Researcher: The target is a bacterial type II toxin-antitoxin mRNA interferase toxin of the RelE/StbE family.

Target sequence: MLRIIFKTAMGSWQLKMAKTFKEILEDLKKADKKRYKKLVEKLELFTKELLEALEKGKPVSKKYRLHQLQNFRYKGILYPDAYDAHLGGDTLLIFLIDKSSKTVIYLFLGSHSELFK

Starting antibody Fv, numbered sequentially along each chain: VH: DVQLQESGPSLVKPSQTLSLTCSVTGDSITDGFWSWIRKFPGNRLEYMGYVDFSGDTDYNPSLKSRISITRDTSKNQYYLDLNSVTTEDTATYYCANLALGYWGQGTLVTVSA VL: DIVLTQSPATLSVTPGNSVSLSCRASQSVEEDLHWYQQKSHESPRLLIKYAEFLESGIPSRFSGSGSGTDFTLSINSVETEDFGMYFCQQSDGTIDTFGGGTKLEIK

Modelled complex:
């Protein structure tokens, strides 16, 4: 069972990981422990910066090319308010920001080809 | 503020086990990856290994079965054990969380008869 | 293991001048290359993460560039507090590795 991997709260903001996201990380750890560590470390750093940025009303670093997606679909499900961020290499993080609950929800992790078929 | 502090003996005899403690304050070792790094005389740095948030470890192959990294989450501490040391293990030892840029101040361990 | 080769081994500079330090990887590490400063009797200090991103609290005279195998740390208008050792570190390979360092010293 996937445990909390890194700090998931900062100030009034919190992070939740969707079941699909946890399954992706668990599968990666089994298949490629080195790539798993590399991605989790990048996720930890991005999460710290994102939650701080949301708390203080500041942008995240341009390196992440953070932007809102237009009508993102994945396996038949529409996510009209999803964001994407680039963690390096061809790896994308897809997530939601719920301002009313001050919650970020990590949904998917994968390559462009895996996520944007 | 996050602080890491190494502690342990400064002198170890050959063939003995070098044992160090990293005490972490300001963050929890149940998050992220917690590493040991050493710096030899002559300024060469070597990554030794880590323990992660779930207690899993991975080690530099050059240290193979001599190294063990463990933790005690109730004390927020993690540990290095390096078995069967020689004078070649004389170095400054650091604990670190490399992803977040946290380093201890380092502790010099001399291996000498 | 991925070997990181830093050059030059020693770089002598007069304060106020600019310098560039090289780190070359034996195989591509993508952008997963980081730069540290270490002064005598201190722990390493992270300067640049992922080739080009300046850490919080690091002076803007420091910058990084490169990807793949060739990376550069630049210091614009070196100040007296900048003298010391500089290391690169990669986090792409099976095990992290460090370069041999460049000593930045006063001319």
């Amino acid at each position: 069972m996937l445990r909390i991997i890194f700090k998931t709260a900062m100030g009034s903001w919190q992070l939740k990981m969707a079941k699909t996201f946890k399954e992706i990380l668990e599968d990666l750890k089994k298949a490629d422990k080195k790539r798993y560590k590399k991605l989790v470390e990048k996720l930890e750093l991005f999460t710290k910066e994102l939650l701080e940025a949301l708390e203080k009303g500041k942008p995240v670093s341009k390196k992440y090319r953070l932007h809102q997606l237009q009508n993102f679909r994945y396996k038949g499900i529409l996510y009209p308010d999803a964001y994407d961020a680039h963690l390096g290499g061809d790896t994308l993080l897809i997530f939601l920001i719920d301002k009313s609950s001050k919650t970020v929800i990590y949904l998917f992790l994968g390559s462009h080809s895996e996520l944007f078929k | 503020d996050v602080q890491l502090q190494e502690s342990g003996p400064s002198l170890v005899k050959p063939s003995q086990t070098l044992s160090l403690t990293c005490s972490v304050t300001g963050d929890s070792i149940t998050d992220g990856f917690w590493s040991w790094i050493r710096k030899f005389p002559g300024n060469r740095l070597e990554y030794m290994g880590y323990v992660d948030f779930s207690g899993d470890t991975d080690y530099n192959p050059s240290l193979k079965s001599r190294i063990s990294i463990t933790r005690d989450t109730s004390k927020n501490q993690y540990y290095l054990d390096l078995n069967s040391v020689t004078t070649e293990d004389t170095a400054t030892y650091y604990c670190a969380n490399l992803a977040l840029g946290y380093w201890g101040q380092g502790t010099l361990v001399t291996v000498s008869a | 293991d991925i070997v990181l080769t830093q050059s030059p081994a020693t770089l002598s500079v007069t304060p106020g001048n600019s310098v560039s330090l090289s780190c070359r990887a034996s195989q591509s590490v993508e952008e997963d290359l980081h730069w540290y400063q270490q002064k005598s009797h201190e722990s390493p200090r992270l300067l640049i993460k992922y080739a080009e991103f300046l850490e919080s609290g690091i002076p803007s005279r420091f910058s990084g560039s490169g990807s793949g195998t060739d990376f550069t740390l630049s210091i614009n208008s070196v100040e007296t507090e900048d003298f010391g050792m500089y290391f690169c570190q990669q986090s792409d390979g099976t095990i992290d590795t460090f370069g041999g360092g460049t000593k930045l010293e006063i001319k």

Modeller: All structures and binding outcomes here are computed, and none has been tested experimentally.

Researcher: Is the target predicted to be bound less tightly after heavy-chain F33D with light-chain F53T?

Modeller: Yes, far less tightly, with no reliable pose. In the parent, heavy-chain F33 in CDR-H1 rests against target K37, V40 and E41, and light-chain F53 against target K63. Aspartate would put negative charge near E41, but either change could be responsible.

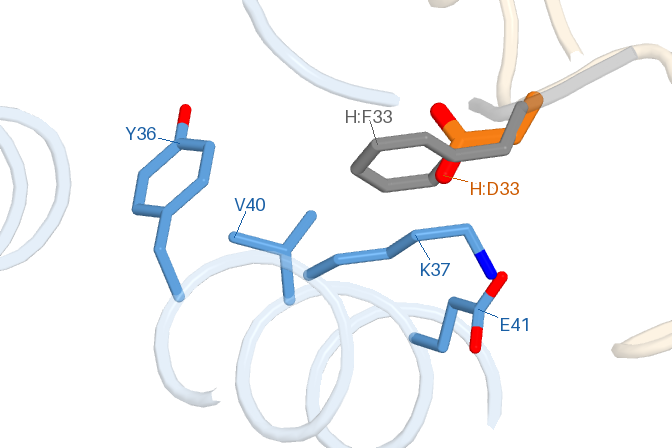
Heavy-chain F33D overlaid on the parent's pose near target Y36, K37, V40 and E41, with the old side chain gray, the new one orange and target residues blue. Throughout, dashed lines are the polar contacts of just the one model drawn; the text follows the consensus of the predictions, so the two can differ.

Researcher: Consider heavy-chain S54T. Does it raise, lower or preserve predicted binding?

Modeller: It preserves it. Threonine keeps a hydroxyl and this CDR-H2 position's hydrogen bond to target K29. Heavy-chain F33 also gains contact with target Y36, but the parent stays.

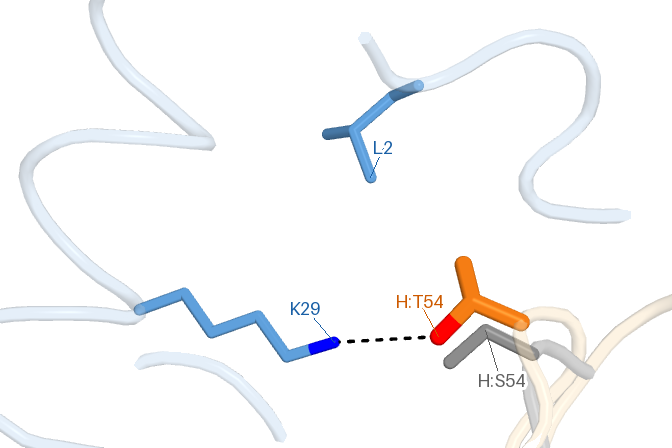
Heavy-chain S54T with target L2 and K29.

Researcher: What do light-chain D32L and F53M do to the complex's modelled strength?

Modeller: Nothing notable, so neither is kept. Leucine in CDR-L1 trades salt bridges with target K38 and K42 for packing against them, and methionine still meets target K63. Lysine's long hydrocarbon stem may make that trade tolerable.

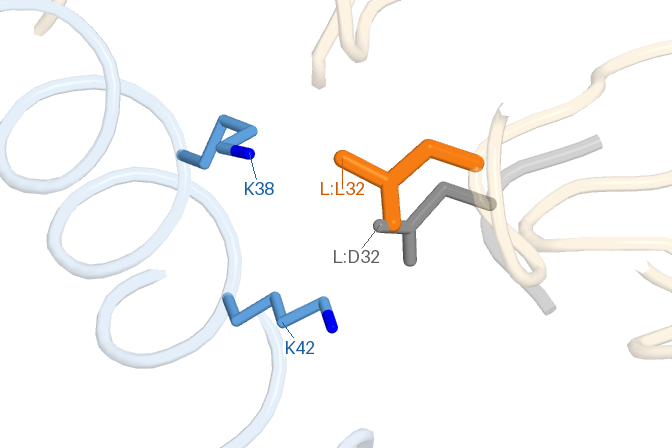
Light-chain D32L with target K38 and K42.

Researcher: Is the light-chain K49F and D92E variant predicted to bind more strongly?

Modeller: No, much more weakly, and its placement is uncertain. The parent's framework K49 lies against target L45, while its D92 in CDR-L3 bonds with target K34 and K38. This design cannot separate the two changes.

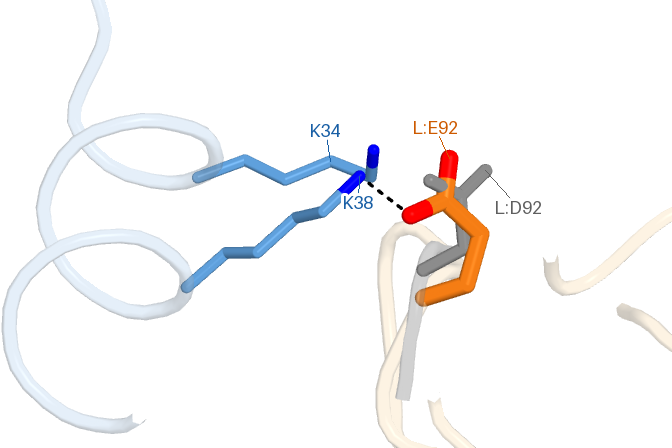
Light-chain D92E with target K34 and K38.

Researcher: Should we expect looser binding after heavy-chain D31S with light-chain G93S?

Modeller: No, tighter, and this becomes the parent. Heavy-chain S31 keeps contact with target F6 but loses K7, while light-chain S93 makes no consistent contact. The gains lie elsewhere: heavy-chain D58 forms a salt bridge with target K33, light-chain D92 forms one with K34, and light-chain T94 packs against K33. The loops may settle better, though neither change can be credited alone.

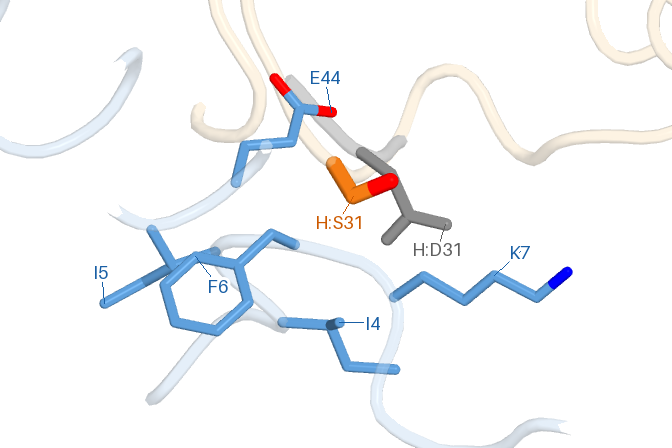
Heavy-chain D31S with target I4, I5, F6, K7 and E44.

Researcher: Take heavy-chain G32D with Y50W. Does predicted binding rise, fall or hold?

Modeller: It falls sharply, leaving no dependable pose. In the parent, G32 makes a backbone hydrogen bond with target I5, and Y50 lies against target K37. Added charge near target E44 or the larger ring could be at fault.

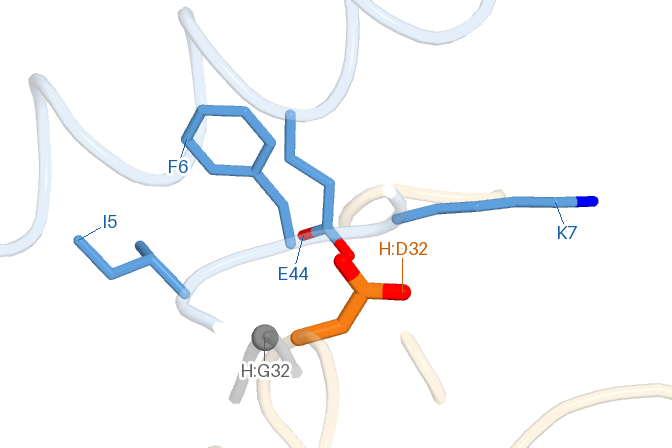
Heavy-chain G32D overlaid on the parent's pose near target I5, F6, K7 and E44.

Researcher: What does light-chain S91I do to the computed strength of the complex?

Modeller: It weakens it greatly, and no convincing pose emerges. This CDR-L3 serine only grazes target K38 and E41, so lost contacts explain little. There may be no room for a larger side chain.

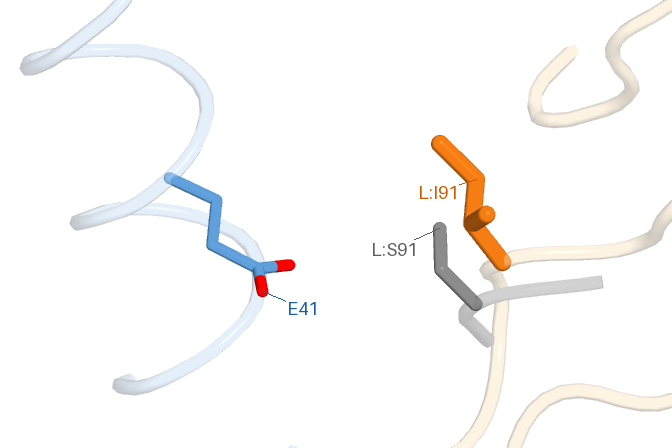
Light-chain S91I with target E41.

Researcher: Is light-chain D92E on its own predicted to bind more strongly?

Modeller: No, more weakly. Glutamate keeps the salt bridges to target K34 and K38, but light-chain T94 loses its packing against target K33. The extra methylene may shift the loop despite the unchanged charge.

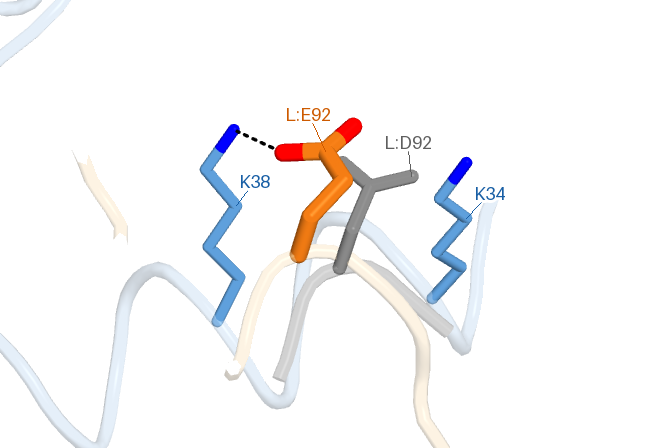
Light-chain D92E with target K34 and K38.

Researcher: Will the target be held less tightly in the model after light-chain T94V?

Modeller: No, more tightly, so the change is carried forward. Valine still packs against target K33 and K34 and adds a backbone hydrogen bond to K37, while heavy-chain N97 gains a hydrogen bond to target E44. Replacing hydroxyl with methyl preserves the shape and probably suits the lysine stems better.

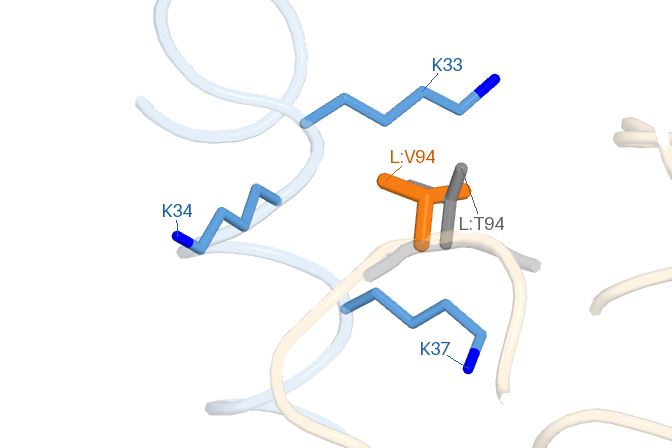
Light-chain T94V with target K33, K34 and K37.

Researcher: Consider light-chain S91R. Does it raise, lower or preserve predicted binding?

Modeller: It lowers it greatly. Arginine forms a salt bridge with target E41 but brings positive charge close to K37. Light-chain E31 and D32 lose their bridges to target K42, and heavy-chain N97 loses its bond to E44. As with isoleucine, bulk seems the likely problem.

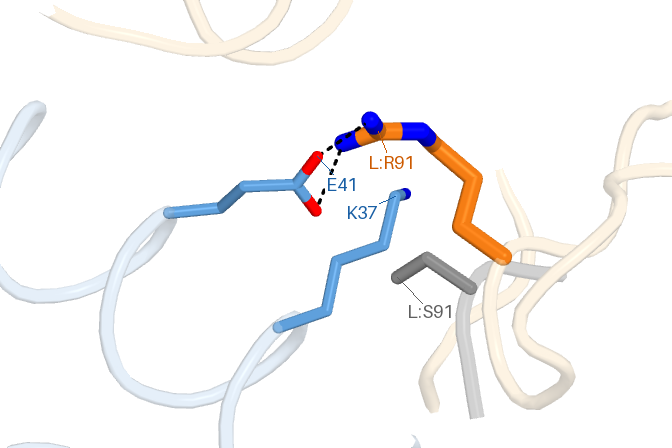
Light-chain S91R with target K37 and E41.

Researcher: What do heavy-chain G32S and light-chain D92S do to the modelled complex?

Modeller: Nothing notable to its strength, so the parent stands. Heavy-chain S32 keeps the backbone bond to target I5 and adds a hydrogen bond to E44, which heavy-chain N97 loses. Light-chain S92 gives up the salt bridges to target K34 and K38. Either those are dispensable or the two changes offset each other.

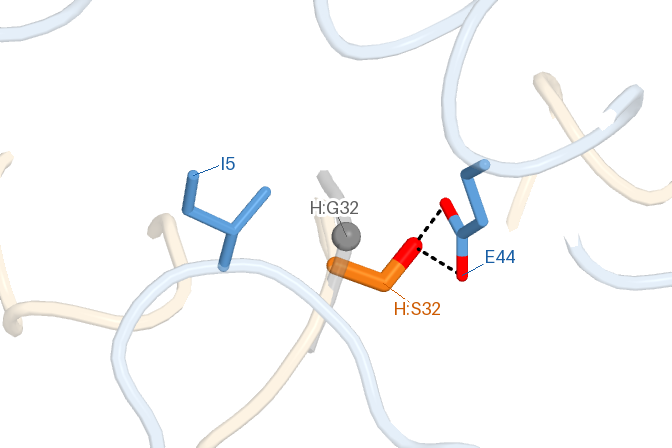
Heavy-chain G32S with target I5 and E44.

Researcher: Is the heavy-chain S54G and L100P variant predicted to bind more strongly?

Modeller: No, far more weakly, with no trustworthy pose. The parent's S54 touches target R3 and hydrogen-bonds to K29, and its L100 in CDR-H3 covers target E44 and L45. Glycine removes a hydroxyl and proline constrains the backbone; either could matter.

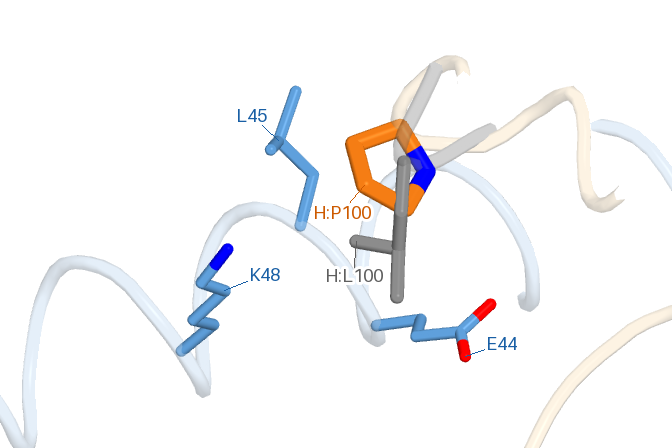
Heavy-chain L100P overlaid on the parent's pose near target E44, L45 and K48.

Researcher: Is the target expected to be bound less tightly after light-chain F53W?

Modeller: No, about equally tightly. The larger ring in CDR-L2 keeps contact with target K63 and reaches Y64, without enough benefit to replace the parent.

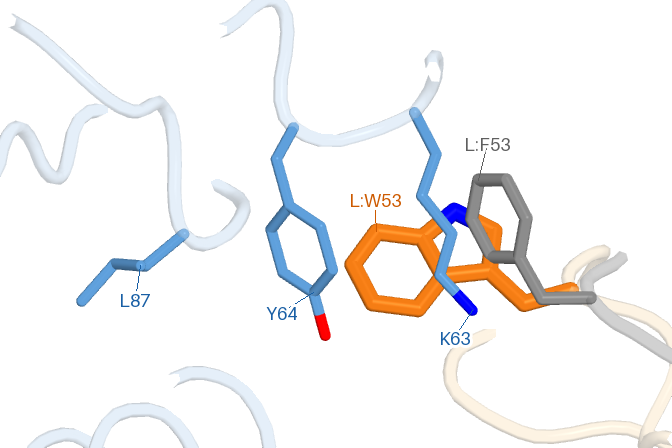
Light-chain F53W with target K63, Y64 and L87.

Researcher: Take heavy-chain T30F. Does predicted binding rise, fall or hold?

Modeller: It holds, and the parent stays. Threonine in CDR-H1 brushes target I4 and I5, and phenylalanine brushes only I4. Heavy-chain G32 loses its backbone bond to I5, suggesting that bond is not essential.

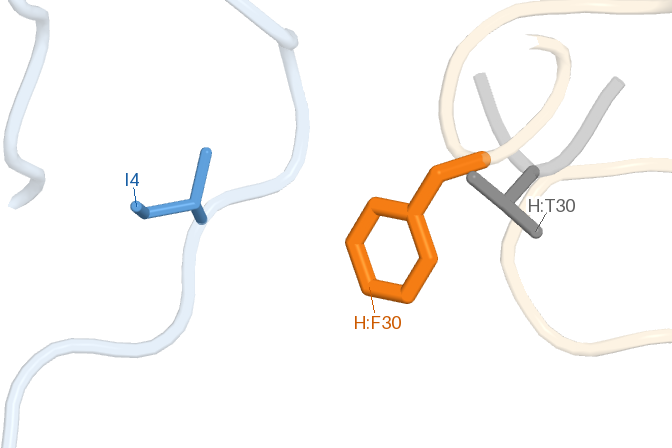
Heavy-chain T30F with target I4.

Researcher: What does heavy-chain F33L do to the complex's predicted strength?

Modeller: It strengthens it, giving a new parent. Leucine keeps the packing against target K37, V40 and E41 and adds a backbone hydrogen bond to E44. Heavy-chain D52, F53 and S54 gain contacts with target Y36, L25 and E26, respectively. The backbone bond to target I5 and the light-chain salt bridges to K42 disappear. A smaller hydrophobic side chain may let the heavy chain fit the helical surface better.

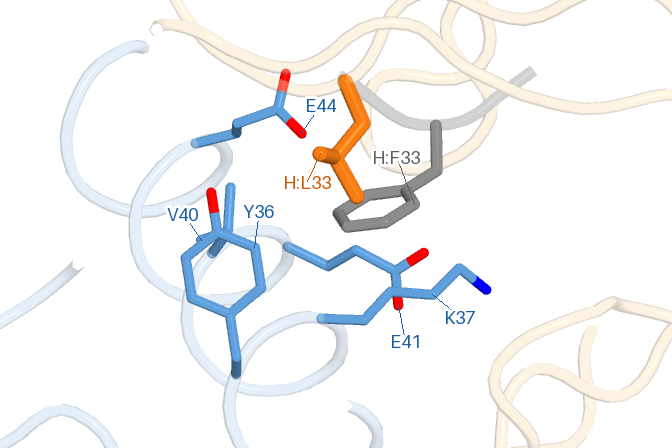
Heavy-chain F33L with target Y36, K37, V40, E41 and E44.

Researcher: Is the heavy-chain D52T variant predicted to bind more strongly?

Modeller: No, more weakly. Aspartate forms a salt bridge with target K29 and a hydrogen bond with Y36, whereas threonine only skims Y36. Heavy-chain F53 shifts from target L25 and Y36 to V40, and heavy-chain S54 loses E26, although heavy-chain D56 picks up a bond to Y36. The carboxylate probably anchors CDR-H2.

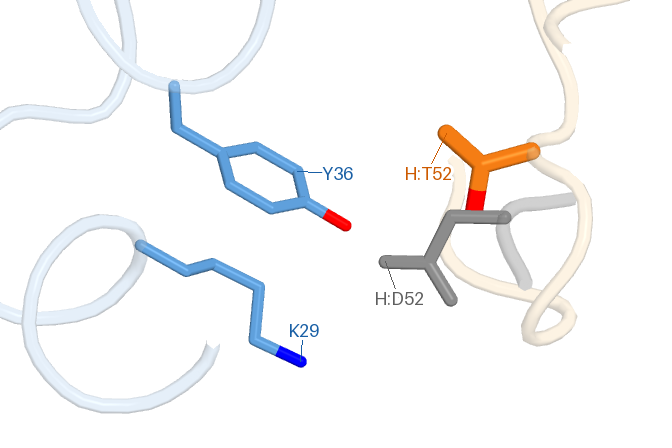
Heavy-chain D52T with target K29 and Y36.

Researcher: Does the model predict looser binding after heavy-chain T30E with light-chain D96E?

Modeller: No, about the same, so neither is kept. Heavy-chain E30 gains a salt bridge to target R3. Light-chain E96, like the aspartate, pairs with target K37 while sitting near the like-charged E41. Light-chain S93 and V94 lose their backbone bonds to K37, although V94 now packs against it. Gains and losses may cancel.

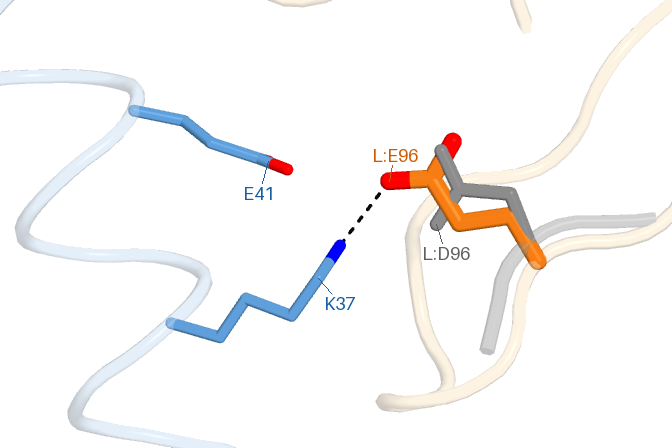
Light-chain D96E with target K37 and E41.

Researcher: Which design is best overall?

Modeller: The one with heavy-chain D31S and F33L and light-chain G93S and T94V. It is predicted to bind far better than the start, with a confidently modelled interface.

Final sequence: VH: DVQLQESGPSLVKPSQTLSLTCSVTGDSITSGLWSWIRKFPGNRLEYMGYVDFSGDTDYNPSLKSRISITRDTSKNQYYLDLNSVTTEDTATYYCANLALGYWGQGTLVTVSA VL: DIVLTQSPATLSVTPGNSVSLSCRASQSVEEDLHWYQQKSHESPRLLIKYAEFLESGIPSRFSGSGSGTDFTLSINSVETEDFGMYFCQQSDSVIDTFGGGTKLEIK

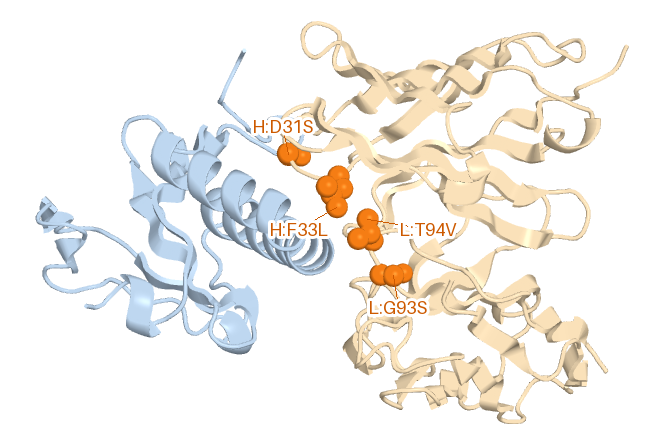
The final complex, with the target pale blue, the binder pale orange and side chains that differ from the start as orange spheres.

Researcher: What does this target want from a binder?

Modeller: The predictions favor acidic side chains facing its lysine-rich helices. Heavy-chain D52 and D56 meet target K29, heavy-chain D58 meets K33, light-chain E30, D32 and D92 meet K38, and light-chain D96 meets K37. D52 has the clearest support, while light-chain D32 and D92 can be replaced in paired changes without evident cost.

They also favor compact hydrophobic residues: heavy-chain L33 against target K37, V40 and E41, and light-chain V94 against K33 and K34. Heavy-chain F53 and L100 and light-chain Y50 supply further packing, and either serine or threonine suits heavy-chain position 54.

They disfavor bulk at light-chain 91, lengthening light-chain D92 to glutamate, and replacing heavy-chain D52 with threonine. Extra contacts from heavy-chain 30 or light-chain 53 bring no clear predicted gain.